# Reading a nanobody interface on a Sphingomonas DUF2384 protein

The nanobody covers a largely helical surface of a DUF2384 domain-containing protein from Sphingomonas. One part of this surface is polar, with a glutamine, a serine and two neighbouring histidines. The other offers leucines flanked by acidic residues and a lysine. All structures and binding outcomes here are computational predictions, and none comes from an assay.

Target sequence: MDTVIETKPQSRTRRFRANDAKRMEPNAMRRQAALAQSAWHHLRESGAAVTFINTHNVALGARPIDIAVASDEGLLRVLTELKTVATVQP

Starting nanobody: DVQLQESGGGSVQAGGSLTLSCTASGLVSNIFEVGWYRQAPGKERELIATIILDGTTALKDSVQGRFIITRDNTGDNTKSTVTLQMNRLKPEDTAVYYCNTFSEVTGEETWGQGTRVTVSS

The two are predicted to dock like this:
Amino acid sequence: MDTVIETKPQSRTRRFRANDAKRMEPNAMRRQAALAQSAWHHLRESGAAVTFINTHNVALGARPIDIAVASDEGLLRVLTELKTVATVQP
Amino acid sequence: DVQLQESGGGSVQAGGSLTLSCTASGLVSNIFEVGWYRQAPGKERELIATIILDGTTALKDSVQGRFIITRDNTGDNTKSTVTLQMNRLKPEDTAVYYCNTFSEVTGEETWGQGTRVTVSS
Repeated sequence: MDTVIETKPQSRTRRFRANDAKRMEPNAMRRQAALAQSAWHHLRESGAAVTFINTHNVALGARPIDIAVASDEGLLRVLTELKTVATVQP
Repeated sequence: DVQLQESGGGSVQAGGSLTLSCTASGLVSNIFEVGWYRQAPGKERELIATIILDGTTALKDSVQGRFIITRDNTGDNTKSTVTLQMNRLKPEDTAVYYCNTFSEVTGEETWGQGTRVTVSS
């Protein structure tokens, strides 16, 4: 049974866009994918990569994912820390 | 095994340009990440540009807009060359520039020997 008027999307979509943070820009999405690839290859374990990306990191002062998606500089900062973490693991 | 050969360093006046090359040979299909670092006198080595397997690049703010990192493969996968085009050089760009690579198979990091860039007055 199709309704003549959809109950939610119209008004909620507009208000949602006004109040909701947009998901990532194309450049931010590319940086997220780059971080994921690099973390996976450096840490050699999928659980370790996911944990690094999503866990507040003391040296960085925030979650790696948040820093990396914000700018090229942020991605480079995160990649530098990632290599430090990977090197310290025995 | 991957072997790296860096080239293109030298001396230029401020405002000039240089092109650095990092040529990897050997098991180049295993490289997933190439980075350019620099170390200025009295400073720690810093990562200034990287290019990832999928072609994604990132550059440090201090070189953004002046440096361009590109990768050129010969198509037979026996060599991989990453180029750092450095434009509008400044005295603060004076450093030894290093490239490095990571192998996805061995996890080994490989560094070049470094190439010196001097930018005067």

Numbering runs sequentially along each chain, not by an antibody scheme, and edits are always in the binder. Initially, the CDR1 and CDR3 loops meet target His41 and His42, while CDR2 and nearby framework residues cover target Asp72, Glu73 and Leu76. The starting design is the first running best.

## Candidate 1

Q: How do Phe32Ile and Val105Asp fare?

A: The pair is predicted to be deleterious. Binder Phe32 rests against target His41 and His42, whereas the smaller isoleucine reaches only His41. Asp105 loses valine's marginal contact with target Arg44, and binder Glu104 stops packing against target His41. Thinner coverage of the histidines may outweigh new polar bonds to target Lys83.

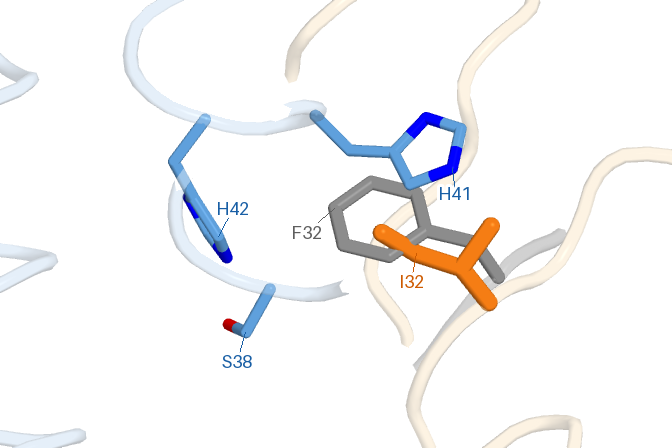
Phe32Ile beside target Ser38, His41 and His42, with the old side chain gray, the new one orange and target residues blue. The close-ups each come from a single predicted structure, whose polar contacts are dashed; only those that persist from model to model count as bonds in the text.

## Candidate 2

Q: What follows from Phe32Leu with Ala58Trp?

A: This candidate scores far below the starting design and cannot be placed reliably on the target. Binder Ala58 normally nestles against target Asp72, Leu75 and Leu76. Tryptophan plausibly does not fit there, although the loss of Phe32 may contribute.

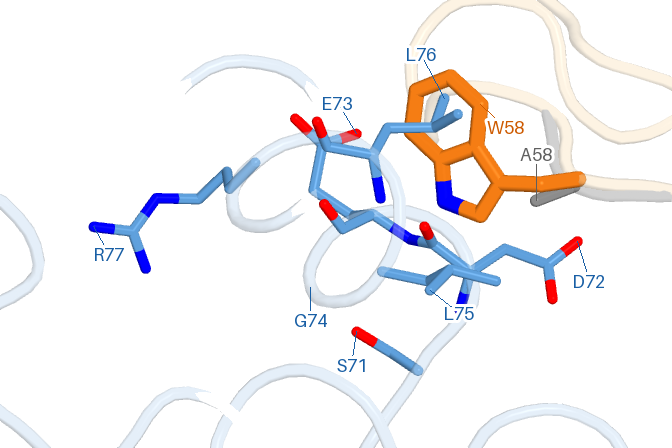
Ala58Trp laid onto the earlier pose, near target Asp72, Leu75 and Leu76.

## Candidate 3

Q: What is the effect of Leu59Tyr, Phe102Leu and Glu104Ala?

A: The nanobody is predicted to bind much worse. Position 59 keeps its backbone hydrogen bond to target Asp72, but Ala104 loses glutamate's hydrogen bonds to target His41 and Arg44. Leu102 trades contact with target Lys83 for His41, and binder Glu33 and Tyr37 each lose a hydrogen bond. The depleted polar network is a likely cause.

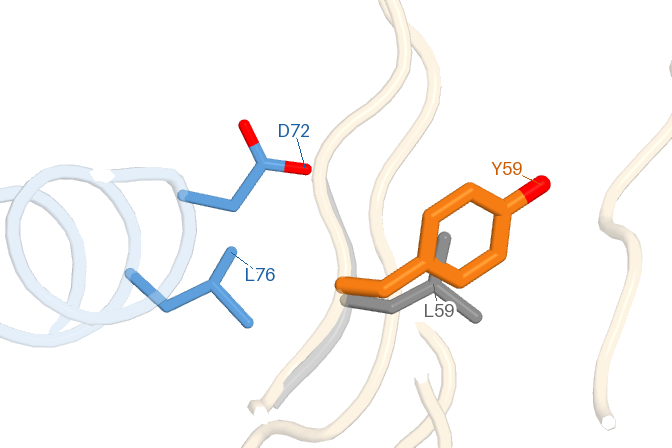
Leu59Tyr with target Asp72 and Leu76.

## Candidate 4

Q: Where do Glu33Tyr, Phe102Leu and Glu104Tyr leave the design?

A: It is far inferior by the score, with no dependable binding arrangement. In the starting design, binder Glu33 hydrogen-bonds to target Ser38 and His42 and forms a salt bridge with target Lys83. A bulky, neutral tyrosine could disrupt that network, but the three edits cannot be separated.

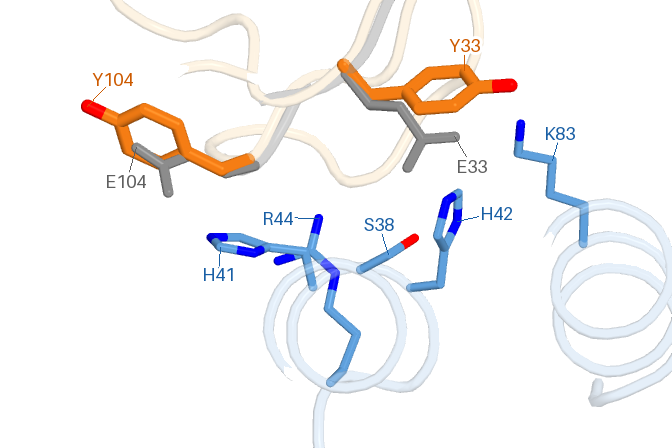
Glu104Tyr and Glu33Tyr laid onto the earlier pose, among target Ser38, His41, His42, Arg44 and Lys83.

## Candidate 5

Q: How does the design respond to Phe32Asn, Thr56Leu and Glu104Tyr?

A: It is predicted to bind better and becomes the running best, carrying all three edits forward. Leu56 retains threonine's contact with target Ala34 and also reaches Arg30. Tyr104 exchanges glutamate's hydrogen bonds for packing across target Gln37 and His41, while Asn32 makes no lasting contact.

Elsewhere, target Lys83 switches its salt bridge from binder Glu33 to Glu109 and gains a hydrogen bond with binder Asn100. Binder Asp54 lets go of target Gln37. Broader packing at 56 and 104 may explain the gain, though no edit is isolated.

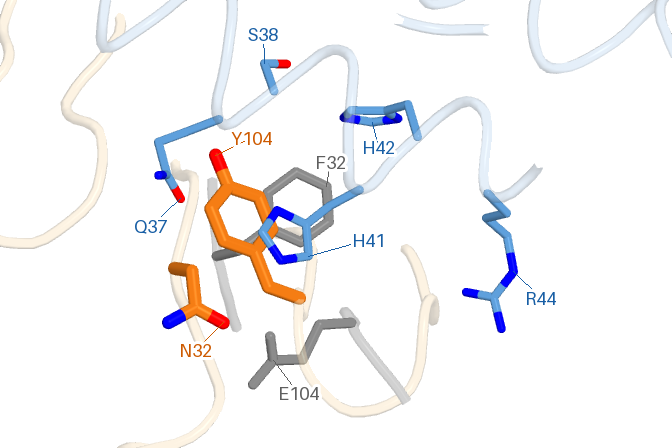
Glu104Tyr and Phe32Asn near target Gln37, Ser38, His41, His42 and Arg44.

## Candidate 6

Q: What comes of Leu56Thr, Thr57Lys and Ala58Pro?

A: The set is predicted to be strongly deleterious, and no trustworthy complex emerges. Threonine removes the leucine that reaches target Arg30. Proline, with its constrained backbone and missing amide hydrogen, may also distort CDR2 beside target Asp72 and Leu76.

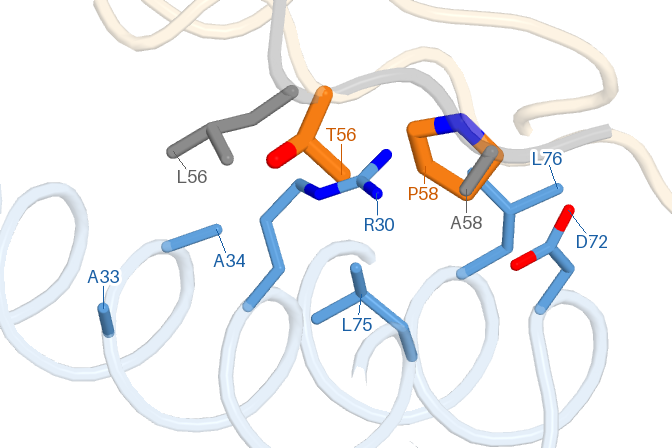
Ala58Pro and Leu56Thr with target Arg30, Ala34, Asp72, Leu75 and Leu76.

## Candidate 7

Q: How do Leu56Ile, Ala58Val and Tyr104Ala compare with the running best?

A: Together they score far below it, and the binder's placement is uncertain. Alanine removes the ring lying on target Gln37 and His41, while valine may crowd target Asp72 and Leu76. Either could be costly.

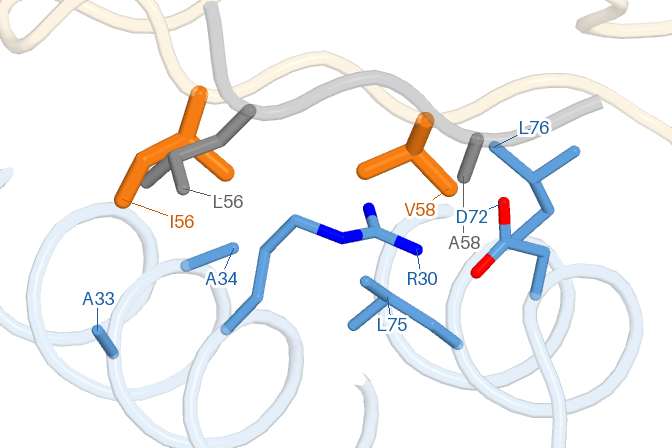
Ala58Val and Leu56Ile beside target Arg30, Ala34, Asp72, Leu75 and Leu76.

## Candidate 8

Q: What happens with Leu53Asp and Tyr104Ser?

A: The pair is predicted to be neutral, so the running best stands. Both positions give up packing against target Gln37, but Ser104 still touches target His41. Asp53 and binder Glu33 gain hydrogen bonds to that histidine, which may compensate for the missing ring.

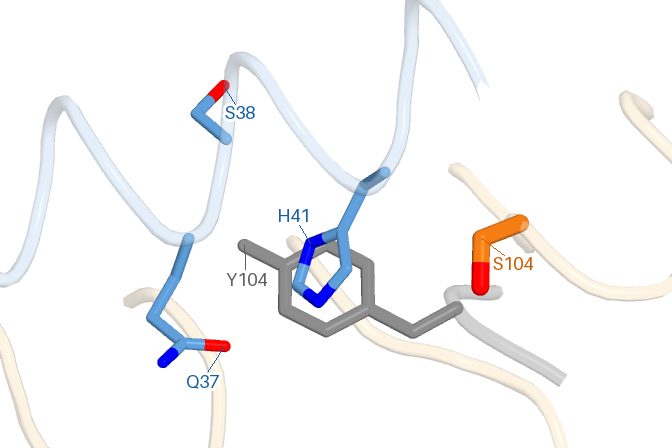
Tyr104Ser with target Gln37, Ser38 and His41.

## Candidate 9

Q: What do Thr50Lys, Tyr104Phe and Gly107Val do?

A: The candidate is predicted to bind far worse, and it docks differently. Phe104 now lies among target Ala36, Trp40, Ser46, Ala49 and Val50, with Val107 also on target Val50. Position 50 of the binder leaves target Leu76. A long, charged lysine may suit that hydrophobic spot poorly, and the new contacts evidently do not compensate.

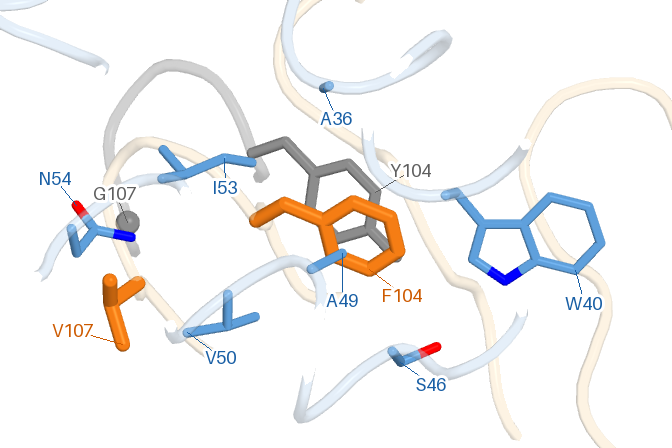
Tyr104Phe and Gly107Val near target Trp40, Ser46, Ala49 and Val50, with the old binder laid onto the new pose.

## Candidate 10

Q: How do Leu56Met, Phe102Leu and Tyr104Pro fare?

A: By the score, the result is greatly inferior. Met56 adds contacts with target Arg31 and Leu75, and Leu102 still meets both target histidines. Pro104, however, has no stable partner. Losing tyrosine's packing, perhaps with a distorted CDR3, may cost more than methionine's reach provides.

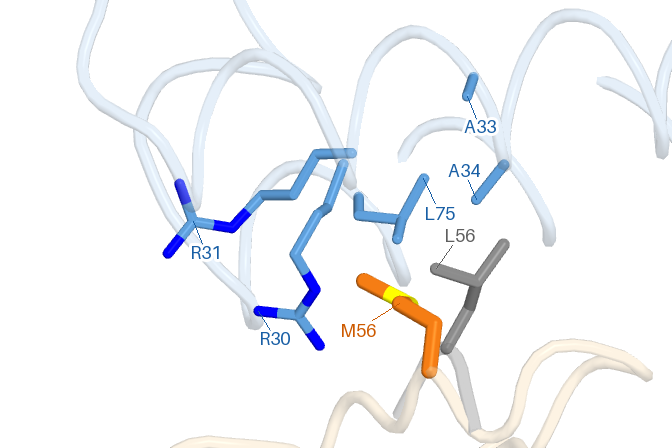
Leu56Met among target Arg30, Arg31, Ala33, Ala34 and Leu75.

## Candidate 11

Q: What is the effect of Glu33Asn, Leu56Arg and Tyr104Gln?

A: These edits are predicted to be highly deleterious, leaving no credible docking geometry. Arg56 would bring positive charge close to target Arg30. Asn33 may be too short to keep glutamate's hydrogen bonds to target Ser38 and His42, and Gln104 lacks an aromatic face.

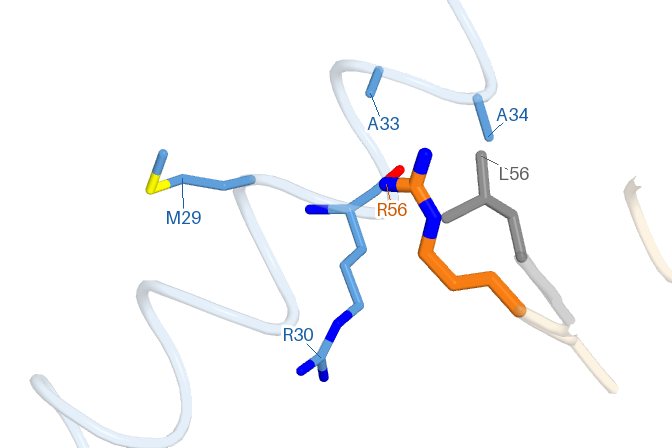
Leu56Arg laid onto the earlier pose, near target Met29, Arg30, Ala33 and Ala34.

## Candidate 12

Q: What follows from Leu56Ile with Gly107Lys?

A: This candidate scores above the running best and replaces it, so both edits are kept. Ile56 covers target Arg30 and Ala34 just as leucine does. Whereas Gly107 only grazes target Arg44, Lys107 hydrogen-bonds to both the backbone and side chain of target His41. Lysine's long reach and donor group are the likelier source of the gain, although isoleucine may contribute.

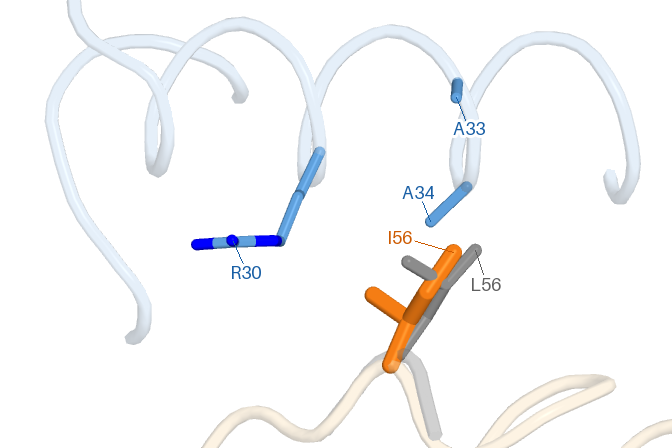
Leu56Ile with target Arg30, Ala33 and Ala34.

## Candidate 13

Q: Where do Leu59Asn and Tyr104Ser leave the design?

A: It is predicted to bind much worse. Asn59 preserves the backbone bond to target Asp72, but binder Gln64 loses its bond to that residue. Ser104 meets target Arg44 instead of Gln37 and His41, and binder Glu33 loses its hydrogen bond to target His42. Unlike in candidate 8, serine has no accompanying Asp53, which may matter, though other positions differ too.

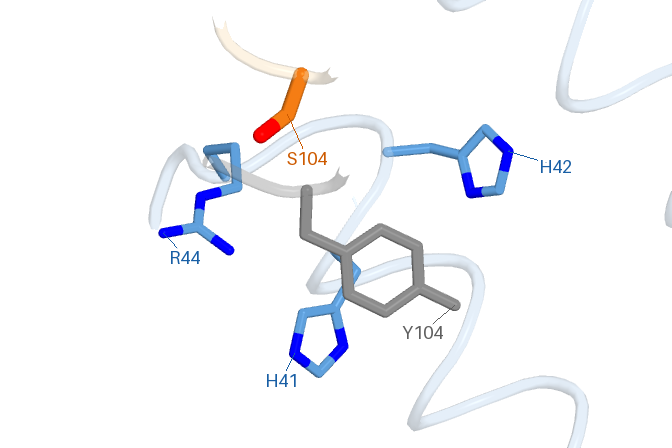
Tyr104Ser near target His41, His42 and Arg44, with the old binder laid onto the new pose.

## Candidate 14

Q: What happens with Thr50Ser and Leu53Phe?

A: The pair scores below the running best. Phe53 keeps leucine's contact with target Gln37, but Ser50, lacking threonine's methyl group, scarcely reaches target Leu76. Binder Gln64 also loses its hydrogen bond to target Asp72. These losses may outweigh new packing between binder Ile52 and target Leu79.

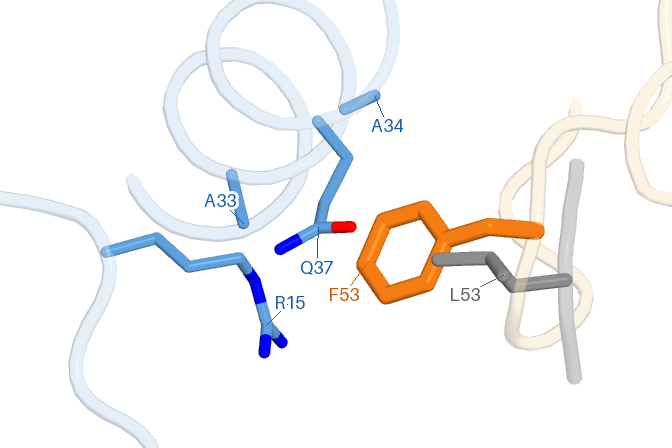
Leu53Phe beside target Arg15, Ala33, Ala34 and Gln37.

## Candidate 15

Q: How does the design respond to Leu53Ile and Phe102Trp?

A: It is inferior by the score. Ile53 only brushes target Gln37, and Trp102 lies on target His42 and Ala86 instead of spanning both histidines. Hydrogen bonds from binder Glu33 to target His42 and from binder Lys107 to the target His41 backbone disappear, suggesting that the larger ring unsettles its neighbours.

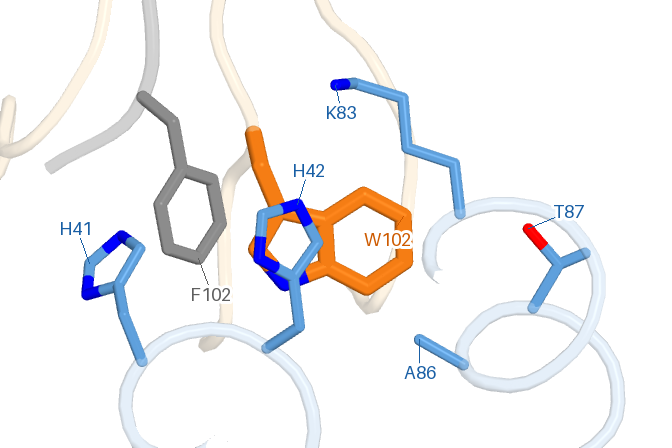
Phe102Trp with target His41, His42, Lys83, Ala86 and Thr87.

## Candidate 16

Q: What comes of Leu53Met, Phe102Leu and Tyr104Phe?

A: The combination is predicted to be strongly deleterious. Met53 hardly meets target Gln37, Phe104 keeps only target His41, and Leu102 keeps only target His42. Each edit is chemically conservative, yet together they thin the packing along this helix. That probably outweighs new CDR2 contacts with target Arg30 and Ala33.

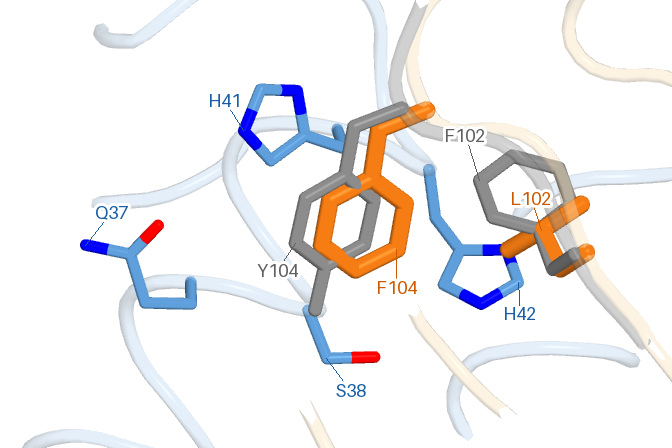
Tyr104Phe and Phe102Leu near target Gln37, Ser38, His41 and His42.

## Candidate 17

Q: What do Thr57Arg and Tyr104Thr do?

A: They score far below the running best. Position 57 remains at the fringe of target Asp72, while Thr104 keeps target His41 but loses Gln37. The missing ring may contribute, but the contacts do not fully explain so large a drop.

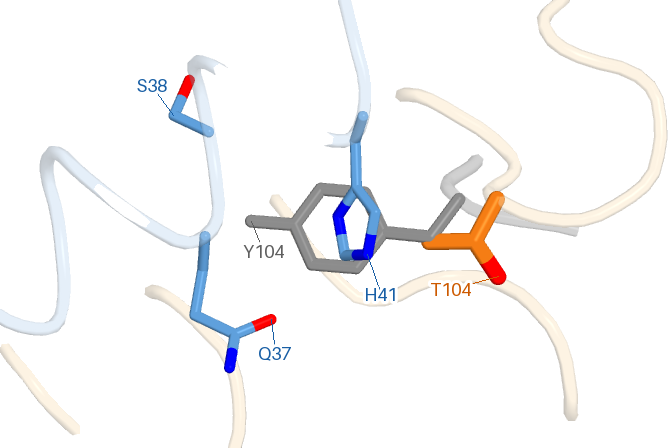
Tyr104Thr beside target Gln37, Ser38 and His41.

## The overall best design

Candidate 12 is the overall best, carrying Phe32Asn, Thr56Ile, Glu104Tyr and Gly107Lys relative to the start. It is predicted to bind far better than the starting nanobody, and its interface is modelled with confidence.

Final sequence: DVQLQESGGGSVQAGGSLTLSCTASGLVSNINEVGWYRQAPGKERELIATIILDGITALKDSVQGRFIITRDNTGDNTKSTVTLQMNRLKPEDTAVYYCNTFSYVTKEETWGQGTRVTVSS

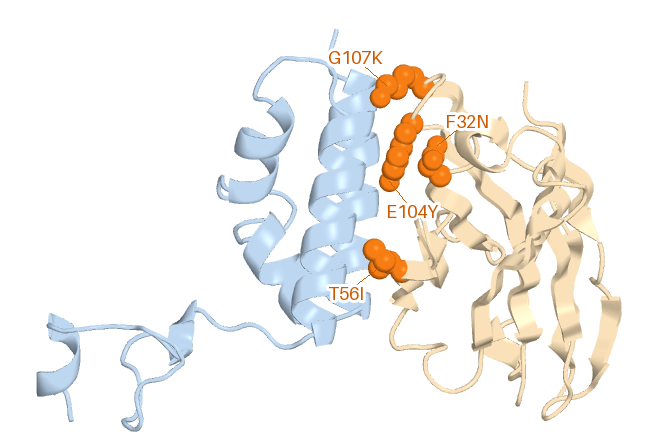
The final complex, with the target pale blue, the binder pale orange and side chains that differ from the start as orange spheres.

## What this target wants from a binder

Every candidate combines edits, so preferences at single positions are inferences.

Around target Gln37, His41 and His42, the predictions favor packing framed by hydrogen bonds. Binder Phe102 spans the histidines, Tyr104 bridges target Gln37 and His41, and Leu53 adds cover on Gln37. Binder Glu33 and Lys107 supply the polar bonds. Phenylalanine at binder position 32 is dispensable in this setting.

Against target Arg30 and Ala34, they favor a branched hydrophobic residue, leucine or isoleucine, at binder position 56. Over target Leu76, they favor keeping binder Leu47, Thr50 and the small Ala58. The target's charged residues need polar partners: the binder's Leu59 backbone and Gln64 for target Asp72, binder Lys60 for target Glu73, and binder Tyr37, Asn100 and Glu109 for target Lys83.

In the binder, the predictions argue against larger residues or proline at 58, replacing Glu33, leucine or tryptophan at 102, and positive charge at 50 or 56. Replacing Tyr104 accompanies a large drop in every case except serine paired with Asp53. Extra contacts elsewhere appear to be a poor trade for coverage of the target's glutamine and histidines.